Designing a minibinder against a Miltoncostaea N-acetyltransferase

Our target is a nitrogen starvation N-acetyltransferase of the MSMEG_0567/Sll0786 family, from Miltoncostaea.

Here is the target sequence, which may be a single domain: MGDRGAGAGVDVRVARSPEDVAAHHRVRREVFVAEQGIFEHDDRDAWDDHALKVVAEVDGRIVGAVRLYPLDEAGLWKGDRLAVLRDARRLRVGAPLVRFAVATAGGHGGTRMIALIQRRNVPFFGSLGWSAIGAESDFRGTTHQEMEIALAGAEPGFAPGGYAWAYGV

And here is the 73-residue binder we start from: RRLSSKKINFVVNIAFLTVIDGFLSIDRLRKALDLMKEKYQNDGFDEVFERLAPGRESVTQAELRAELERVLQ

This is the structural model for those sequences.
């Protein structure tokens, strides 16, 4: 159903044009490199050559990103690089990005998605139906929690009042 | 080292995940096979590339699958 609602719609889509791909990487760089310092110079890796890259647009500006790809366990997908520009976090862009990634993986035959989530964002993912698995761990100096969601039973999502800006690798 | 049919399916699926017209360029083929070589620690992916790449600009899903099966299964 619709990509964008009137009067504050968030347009979420797979980045296919060179402009959208560049904007996807810009958002990740601004959040993970410039703001958070989780990566020193560049958060790109070899998966970027093959993963689905997603952007979120509000009022003509791309302000959010997420990445997803299948893993070699049947039905298993990974989501990572969820980022929202600091000045757009009040626009509630994170939930639409996560819901789009979940729906997209399911549409490709996925049955389960995992992600490595910064501790401060665990309640946000929980509100979207994700569950913690295993113990917390360190990733590049920041505490993270692996979380999962079932794609075959995933709820149509909304995240009242939630903001999301960076979720790790 | 030999790969199972499930892993071969995964290699094909990841290589073609973002391909729209059914044709994977030789440049993207190299990148996909290099990723899988590192992931599975298997130099046989170099042989797959060398068998597929000469004389063409792209490969199809069926062509990649067949060569993976021939070399690695």

Every structure and binding effect you will meet is computed rather than measured.

We begin with K31E. The binder's K31, on helix 2, rests against the target's D49 and forms a salt bridge with it. The variant is predicted to perform worse than the starting design. E31 puts a negative charge beside another, so attraction has probably become repulsion, and a new contact between binder L35 and target A46 does not compensate. The start remains our working design.

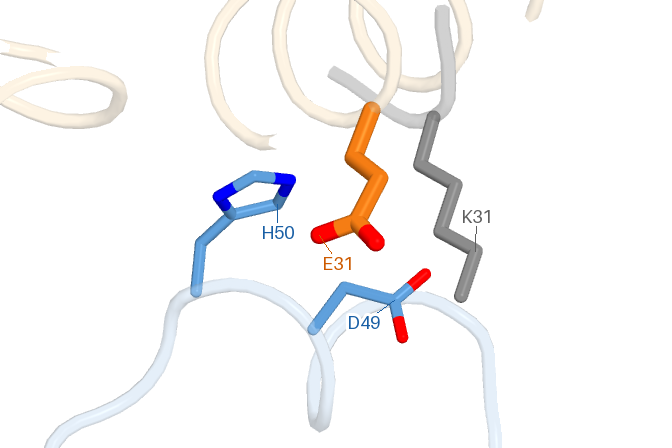
K31E beside D49 and H50, with the old side chain gray, the new one orange and target residues blue. The close-ups each come from a single predicted structure, whose polar contacts are dashed; some don't hold up in repeat predictions, and the text doesn't count them.

One turn or less along that helix, we try A32D, where the alanine only grazes the target's H50. The predicted grip loosens greatly, and the variant is dropped. No reliable pose emerges, so we can only infer that a carboxylate is unwelcome so close to the target, perhaps because D49 is nearby.

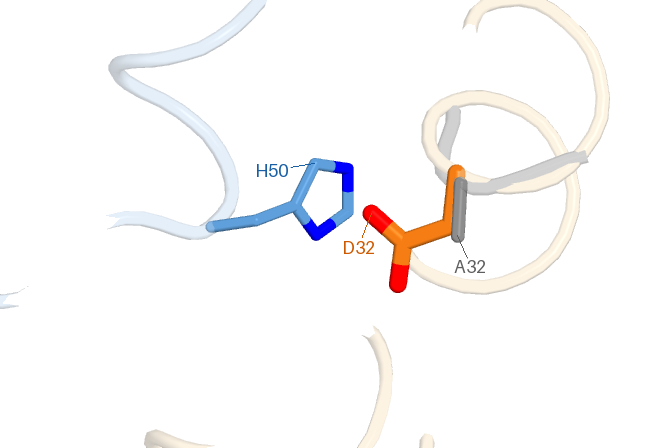
A32D near target H50, with the variant laid onto the earlier design's pose.

Now take L35I. This helix 2 leucine lies against the target's W47 and H50. Introduced into this binder, isoleucine is a large predicted setback, and we keep leucine. The binder's placement becomes uncertain. Both side chains are hydrophobic and equal in size, so shape may matter: isoleucine branches nearer the backbone and may fit those rings poorly.

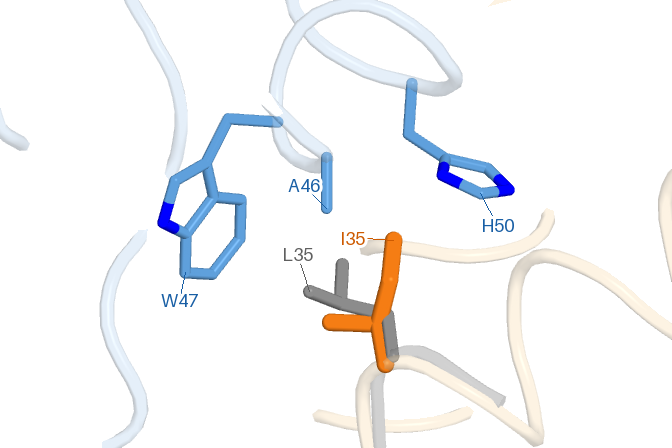
L35I with target A46, W47 and H50.

On helix 1, K7M replaces a lysine that just brushes the target's D72. In the prediction, this variant performs on par with the working design and is not adopted. Methionine makes no lasting contact, which suggests that the lysine was contributing little.

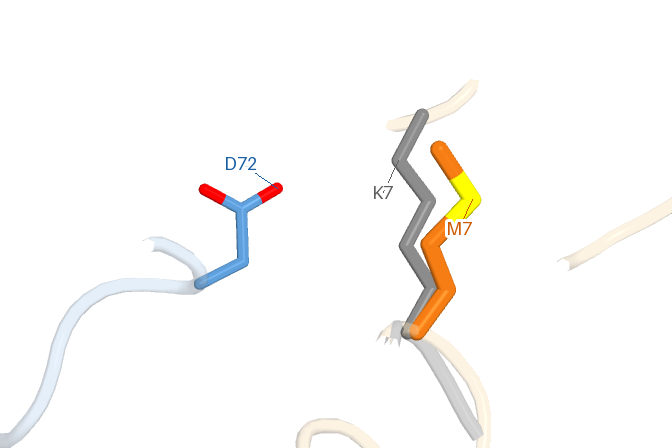
K7M near target D72.

Next is L17E, in the binder's loop, where leucine nestles among the target's A51, L52, Y69 and P70. The modelled hold becomes far weaker, so leucine stays. There is no trustworthy pose to inspect, but burying a charge on this largely nonpolar patch would probably cost water interactions that the target cannot replace.

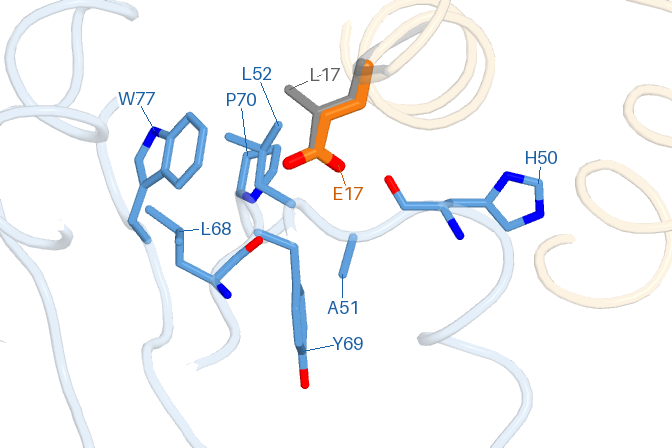
L17E, laid onto the earlier design's pose, amid target H50, A51, L52, L68, Y69, P70 and W77.

Here are two substitutions together, K31N and Y40W, both on helix 2. K31 has its salt bridge to the target's D49, and Y40 hydrogen-bonds to the target's D72. The pair is a setback for predicted binding and is set aside. N31 still touches D49, without the salt bridge. W40 keeps a hydrogen bond to D72 and also leans on it, while binder L17 gains contact with target W77. The lost charge is a plausible cause, but we cannot separate the two substitutions.

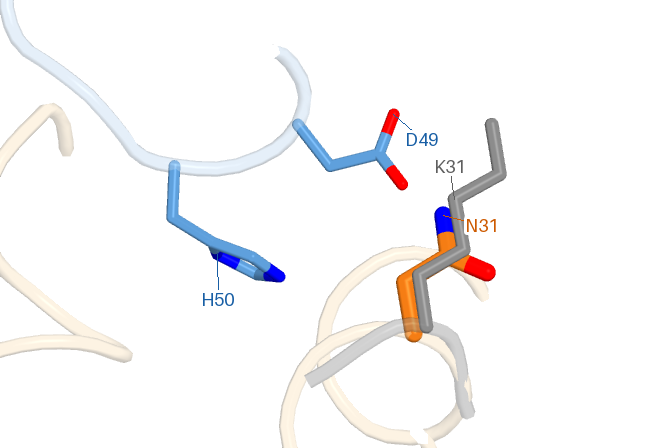
K31N with target D49 and H50.

With Y40P, we change only the tyrosine that bonds to the target's D72. The variant is computed to perform worse than the working design, so tyrosine remains. Proline has no stable contact with the target, although binder L17 now reaches target W77 and binder A32 settles against target H50. The missing hydrogen bond may be responsible, or proline may disturb the helix.

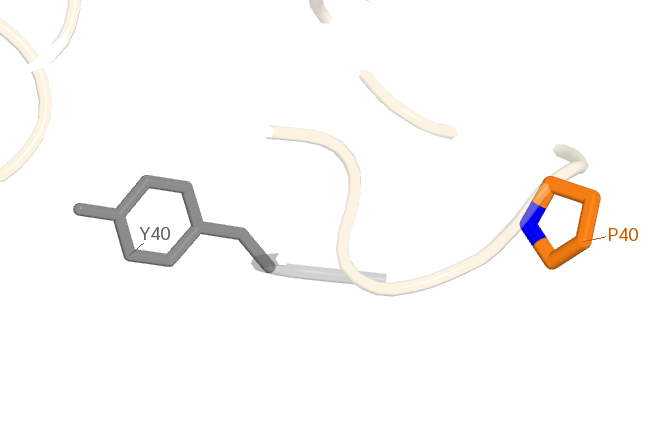
Y40P, with the old binder laid onto the new pose and no target residue close enough to draw.

Back on helix 1, consider F10Y. The phenylalanine sits against the target's W47, P70, L71 and D72. The predicted grip tightens greatly, and this becomes our working design. Y10 gives up W47, keeps the other contacts and hydrogen-bonds to the backbone of P70. The only chemical difference is a hydroxyl, so the likely explanation is that it anchors a ring already well seated.

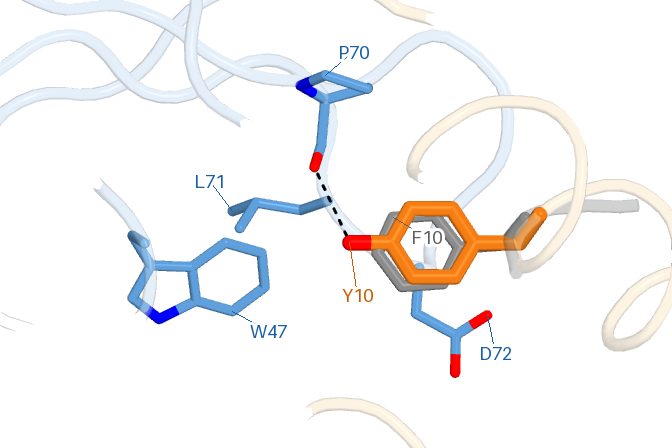
F10Y with target W47, P70, L71 and D72.

With Y10 in place, we try A32T, again at the alanine that skims the target's H50. This is a neutral change for predicted binding, and we do not carry it forward. Yet T32 presses against H50 and makes hydrogen bonds with it, including one involving backbone. Binder I14 also touches H50, and binder R28 bonds to the backbone of target D49. Perhaps the new bonds merely replace bonds to water.

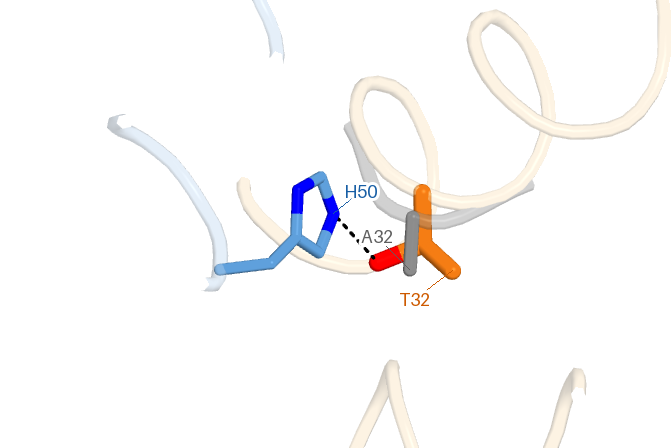
A32T beside target H50.

R28M changes a helix 2 arginine that has only a glancing contact with the target's H50. The variant is predicted to outperform the working design and takes its place. M28 lies against the target's D49, while binder T18 loses contact with target L52. Methionine may be easier to remove from water than arginine, but the contacts do not clearly explain the gain.

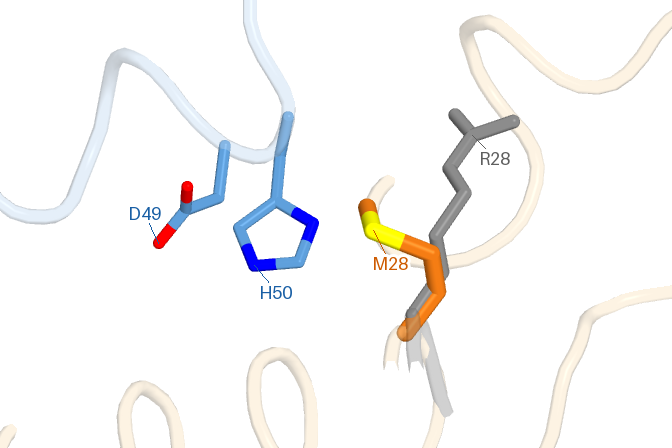
R28M with target D49 and H50.

The binder, now carrying Y10 and M28, is altered by A32S, at the same light contact with the target's H50. Its modelled grip stays about as it was, and alanine is retained. S32 makes a backbone hydrogen bond with H50. Elsewhere, binder Y40 leans on target D72, but binder L35 loses H50 and binder K39 loses its salt bridge to D72. Position 32 seems to tolerate small, uncharged residues without rewarding extra hydrogen bonds.

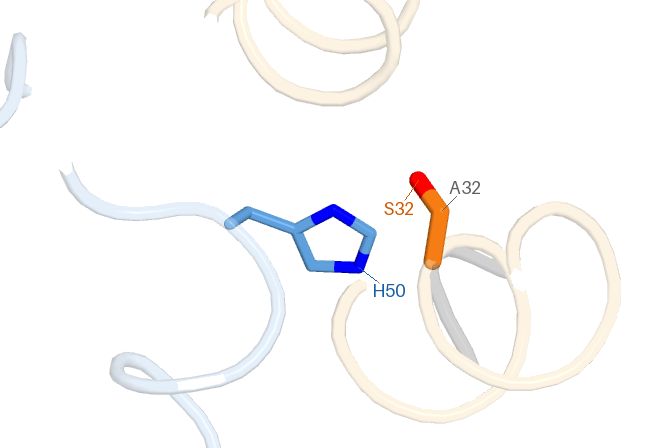
A32S beside target H50.

Now we pair L17A with I20E in the loop. L17 covers the target's A51, L52, Y69 and P70, and I20 rests on the target's R16. Together they set predicted binding back, and neither is kept. E20 forms a salt bridge with R16, and binder I14 and T18 pick up target H50. But A17 leaves the leucine's patch uncovered and hardly reaches H50. That lost packing is the likelier culprit, though it is not isolated here.

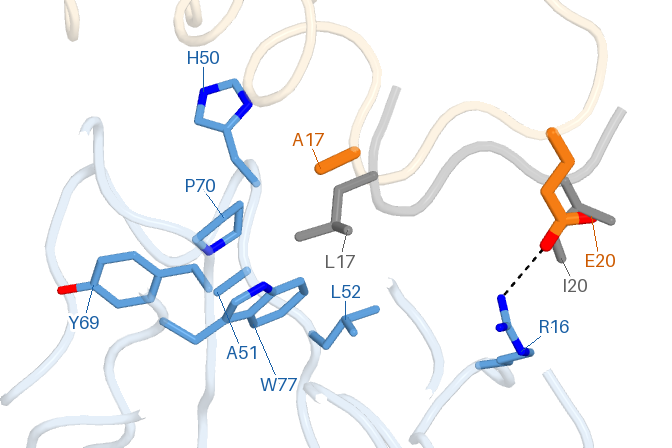
L17A and I20E with target R16, H50, A51, L52, Y69, P70 and W77.

Y10F changes the ring that bonds to the target's P70 backbone and contacts P70, L71 and D72. This variant performs worse in the prediction, so we keep tyrosine. F10 retains the packing and regains target W47, which binder M36 also touches, while binder I14 meets target H50. The hydrogen bond is gone, however, and it appears to be worth more than those additions.

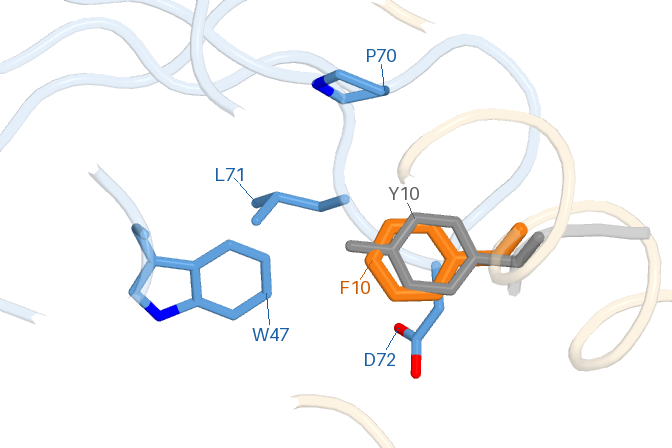
Y10F with target W47, P70, L71 and D72.

Next we combine I20E with M36F. I20 lies on the target's R16, and M36, on helix 2, scarcely meets the target's W47. The computed grip tightens, and both substitutions enter the working design. E20 stays against R16 and adds a salt bridge, whereas F36 has no persistent target contact. Binder I14 gains target H50, and binder K39 lets go of target D72. The new charge pair is an attractive explanation, but phenylalanine could be helping within the binder, so neither gets sole credit.

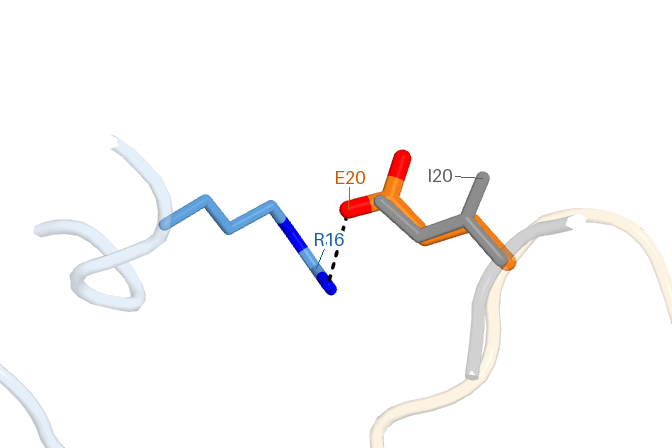
I20E beside target R16.

In this new background we try Y10F, with the tyrosine still bonded to the target's P70 backbone and resting on P70, L71 and D72. It is again a predicted setback, and Y10 stays. F10 touches W47, L71 and D72 but loses P70 altogether, and binder Y40 loses its hydrogen bond to D72. The hydroxyl may help position this whole part of the interface.

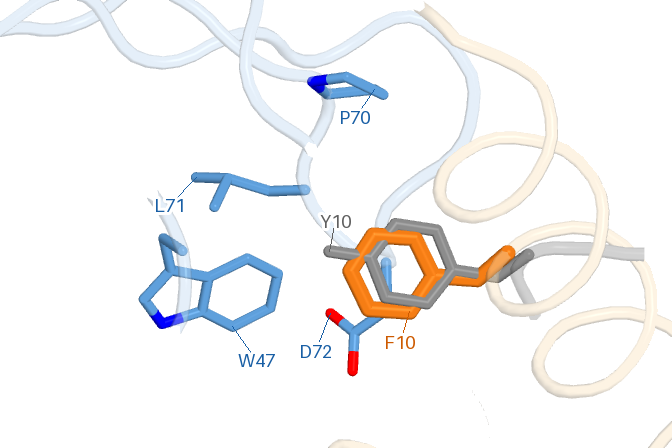
Y10F in the design carrying E20 and F36, with target W47, P70, L71 and D72.

For K31R, notice that the working design's lysine now touches the target's D49 without a salt bridge. The variant is expected to perform on par with the working design, which we leave unchanged. Arginine keeps the contact and restores the bridge. Apparently either positive residue suits this spot, and the bridge itself adds little.

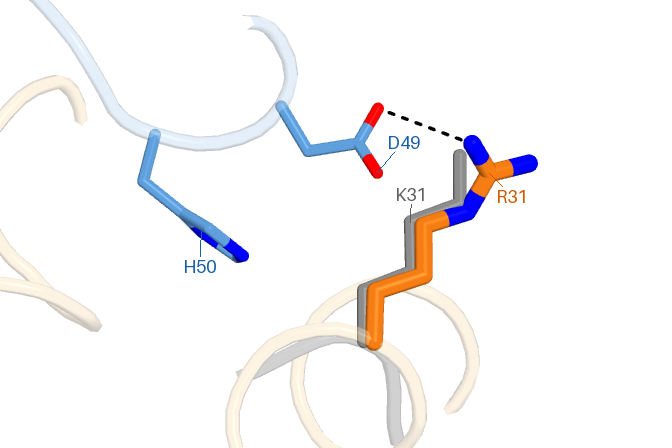
K31R with target D49 and H50.

We turn to L35S, at the leucine lying against the target's W47 and H50. The predicted grip loosens greatly, so leucine is kept. Serine hydrogen-bonds to H50 but loses the packing against both rings. Taken with isoleucine, this suggests that the site needs both leucine's bulk and its shape.

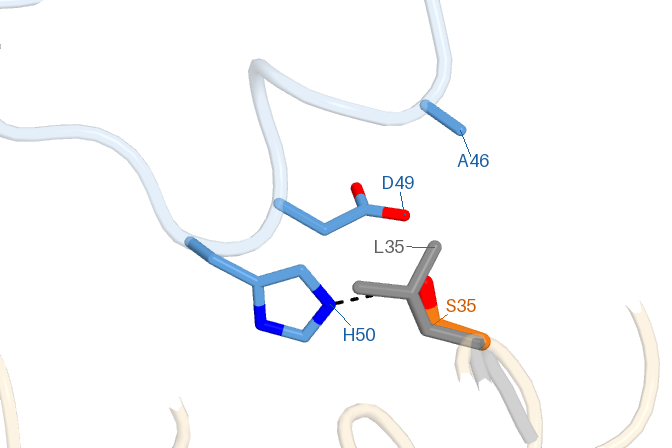
L35S with target A46, D49 and H50, the old binder laid onto the new pose.

The best design overall carries F10Y, I20E, R28M and M36F. It is predicted to bind far better than the start, with a confidently modelled interface.

Here is its sequence: RRLSSKKINYVVNIAFLTVEDGFLSIDMLRKALDLFKEKYQNDGFDEVFERLAPGRESVTQAELRAELERVLQ

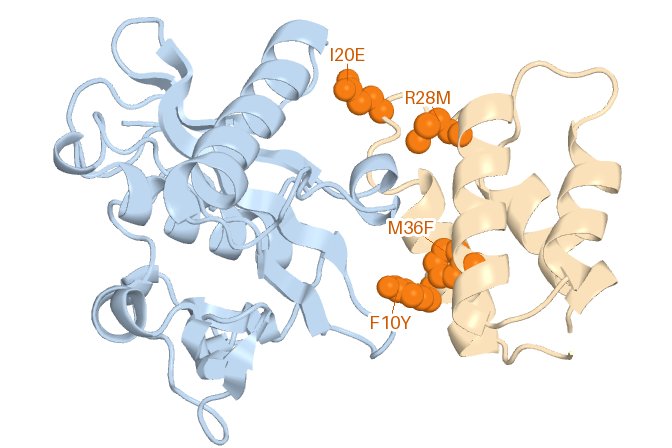
The final complex, with the target pale blue, the binder pale orange and side chains that differ from the start as orange spheres.

So what does this target want? The predictions favor a nonpolar centre: the binder's L17 on the target's A51, L52, Y69 and P70, and its L35 on W47 and H50. Binder I14 lies against W47, H50 and P70, although we never varied it. Tyrosine at binder position 10, bonding to the target's P70 backbone, beats phenylalanine in every comparison.

Around that centre, the predictions favor lysine or arginine at binder position 31 facing the target's D49, a small uncharged residue at 32, and tyrosine at 40 bonding to the target's D72. Methionine is favored over arginine at 28, though it holds no steady target contact in the final model. Glutamate at 20, facing the target's R16, is supported only in company with F36. The things to avoid are acidic residues at 17, 31 or 32, proline at 40, a smaller or differently branched side chain at 35, and probably a small one at 17. Added hydrogen bonds and salt bridges do not make up for lost nonpolar packing in these predictions.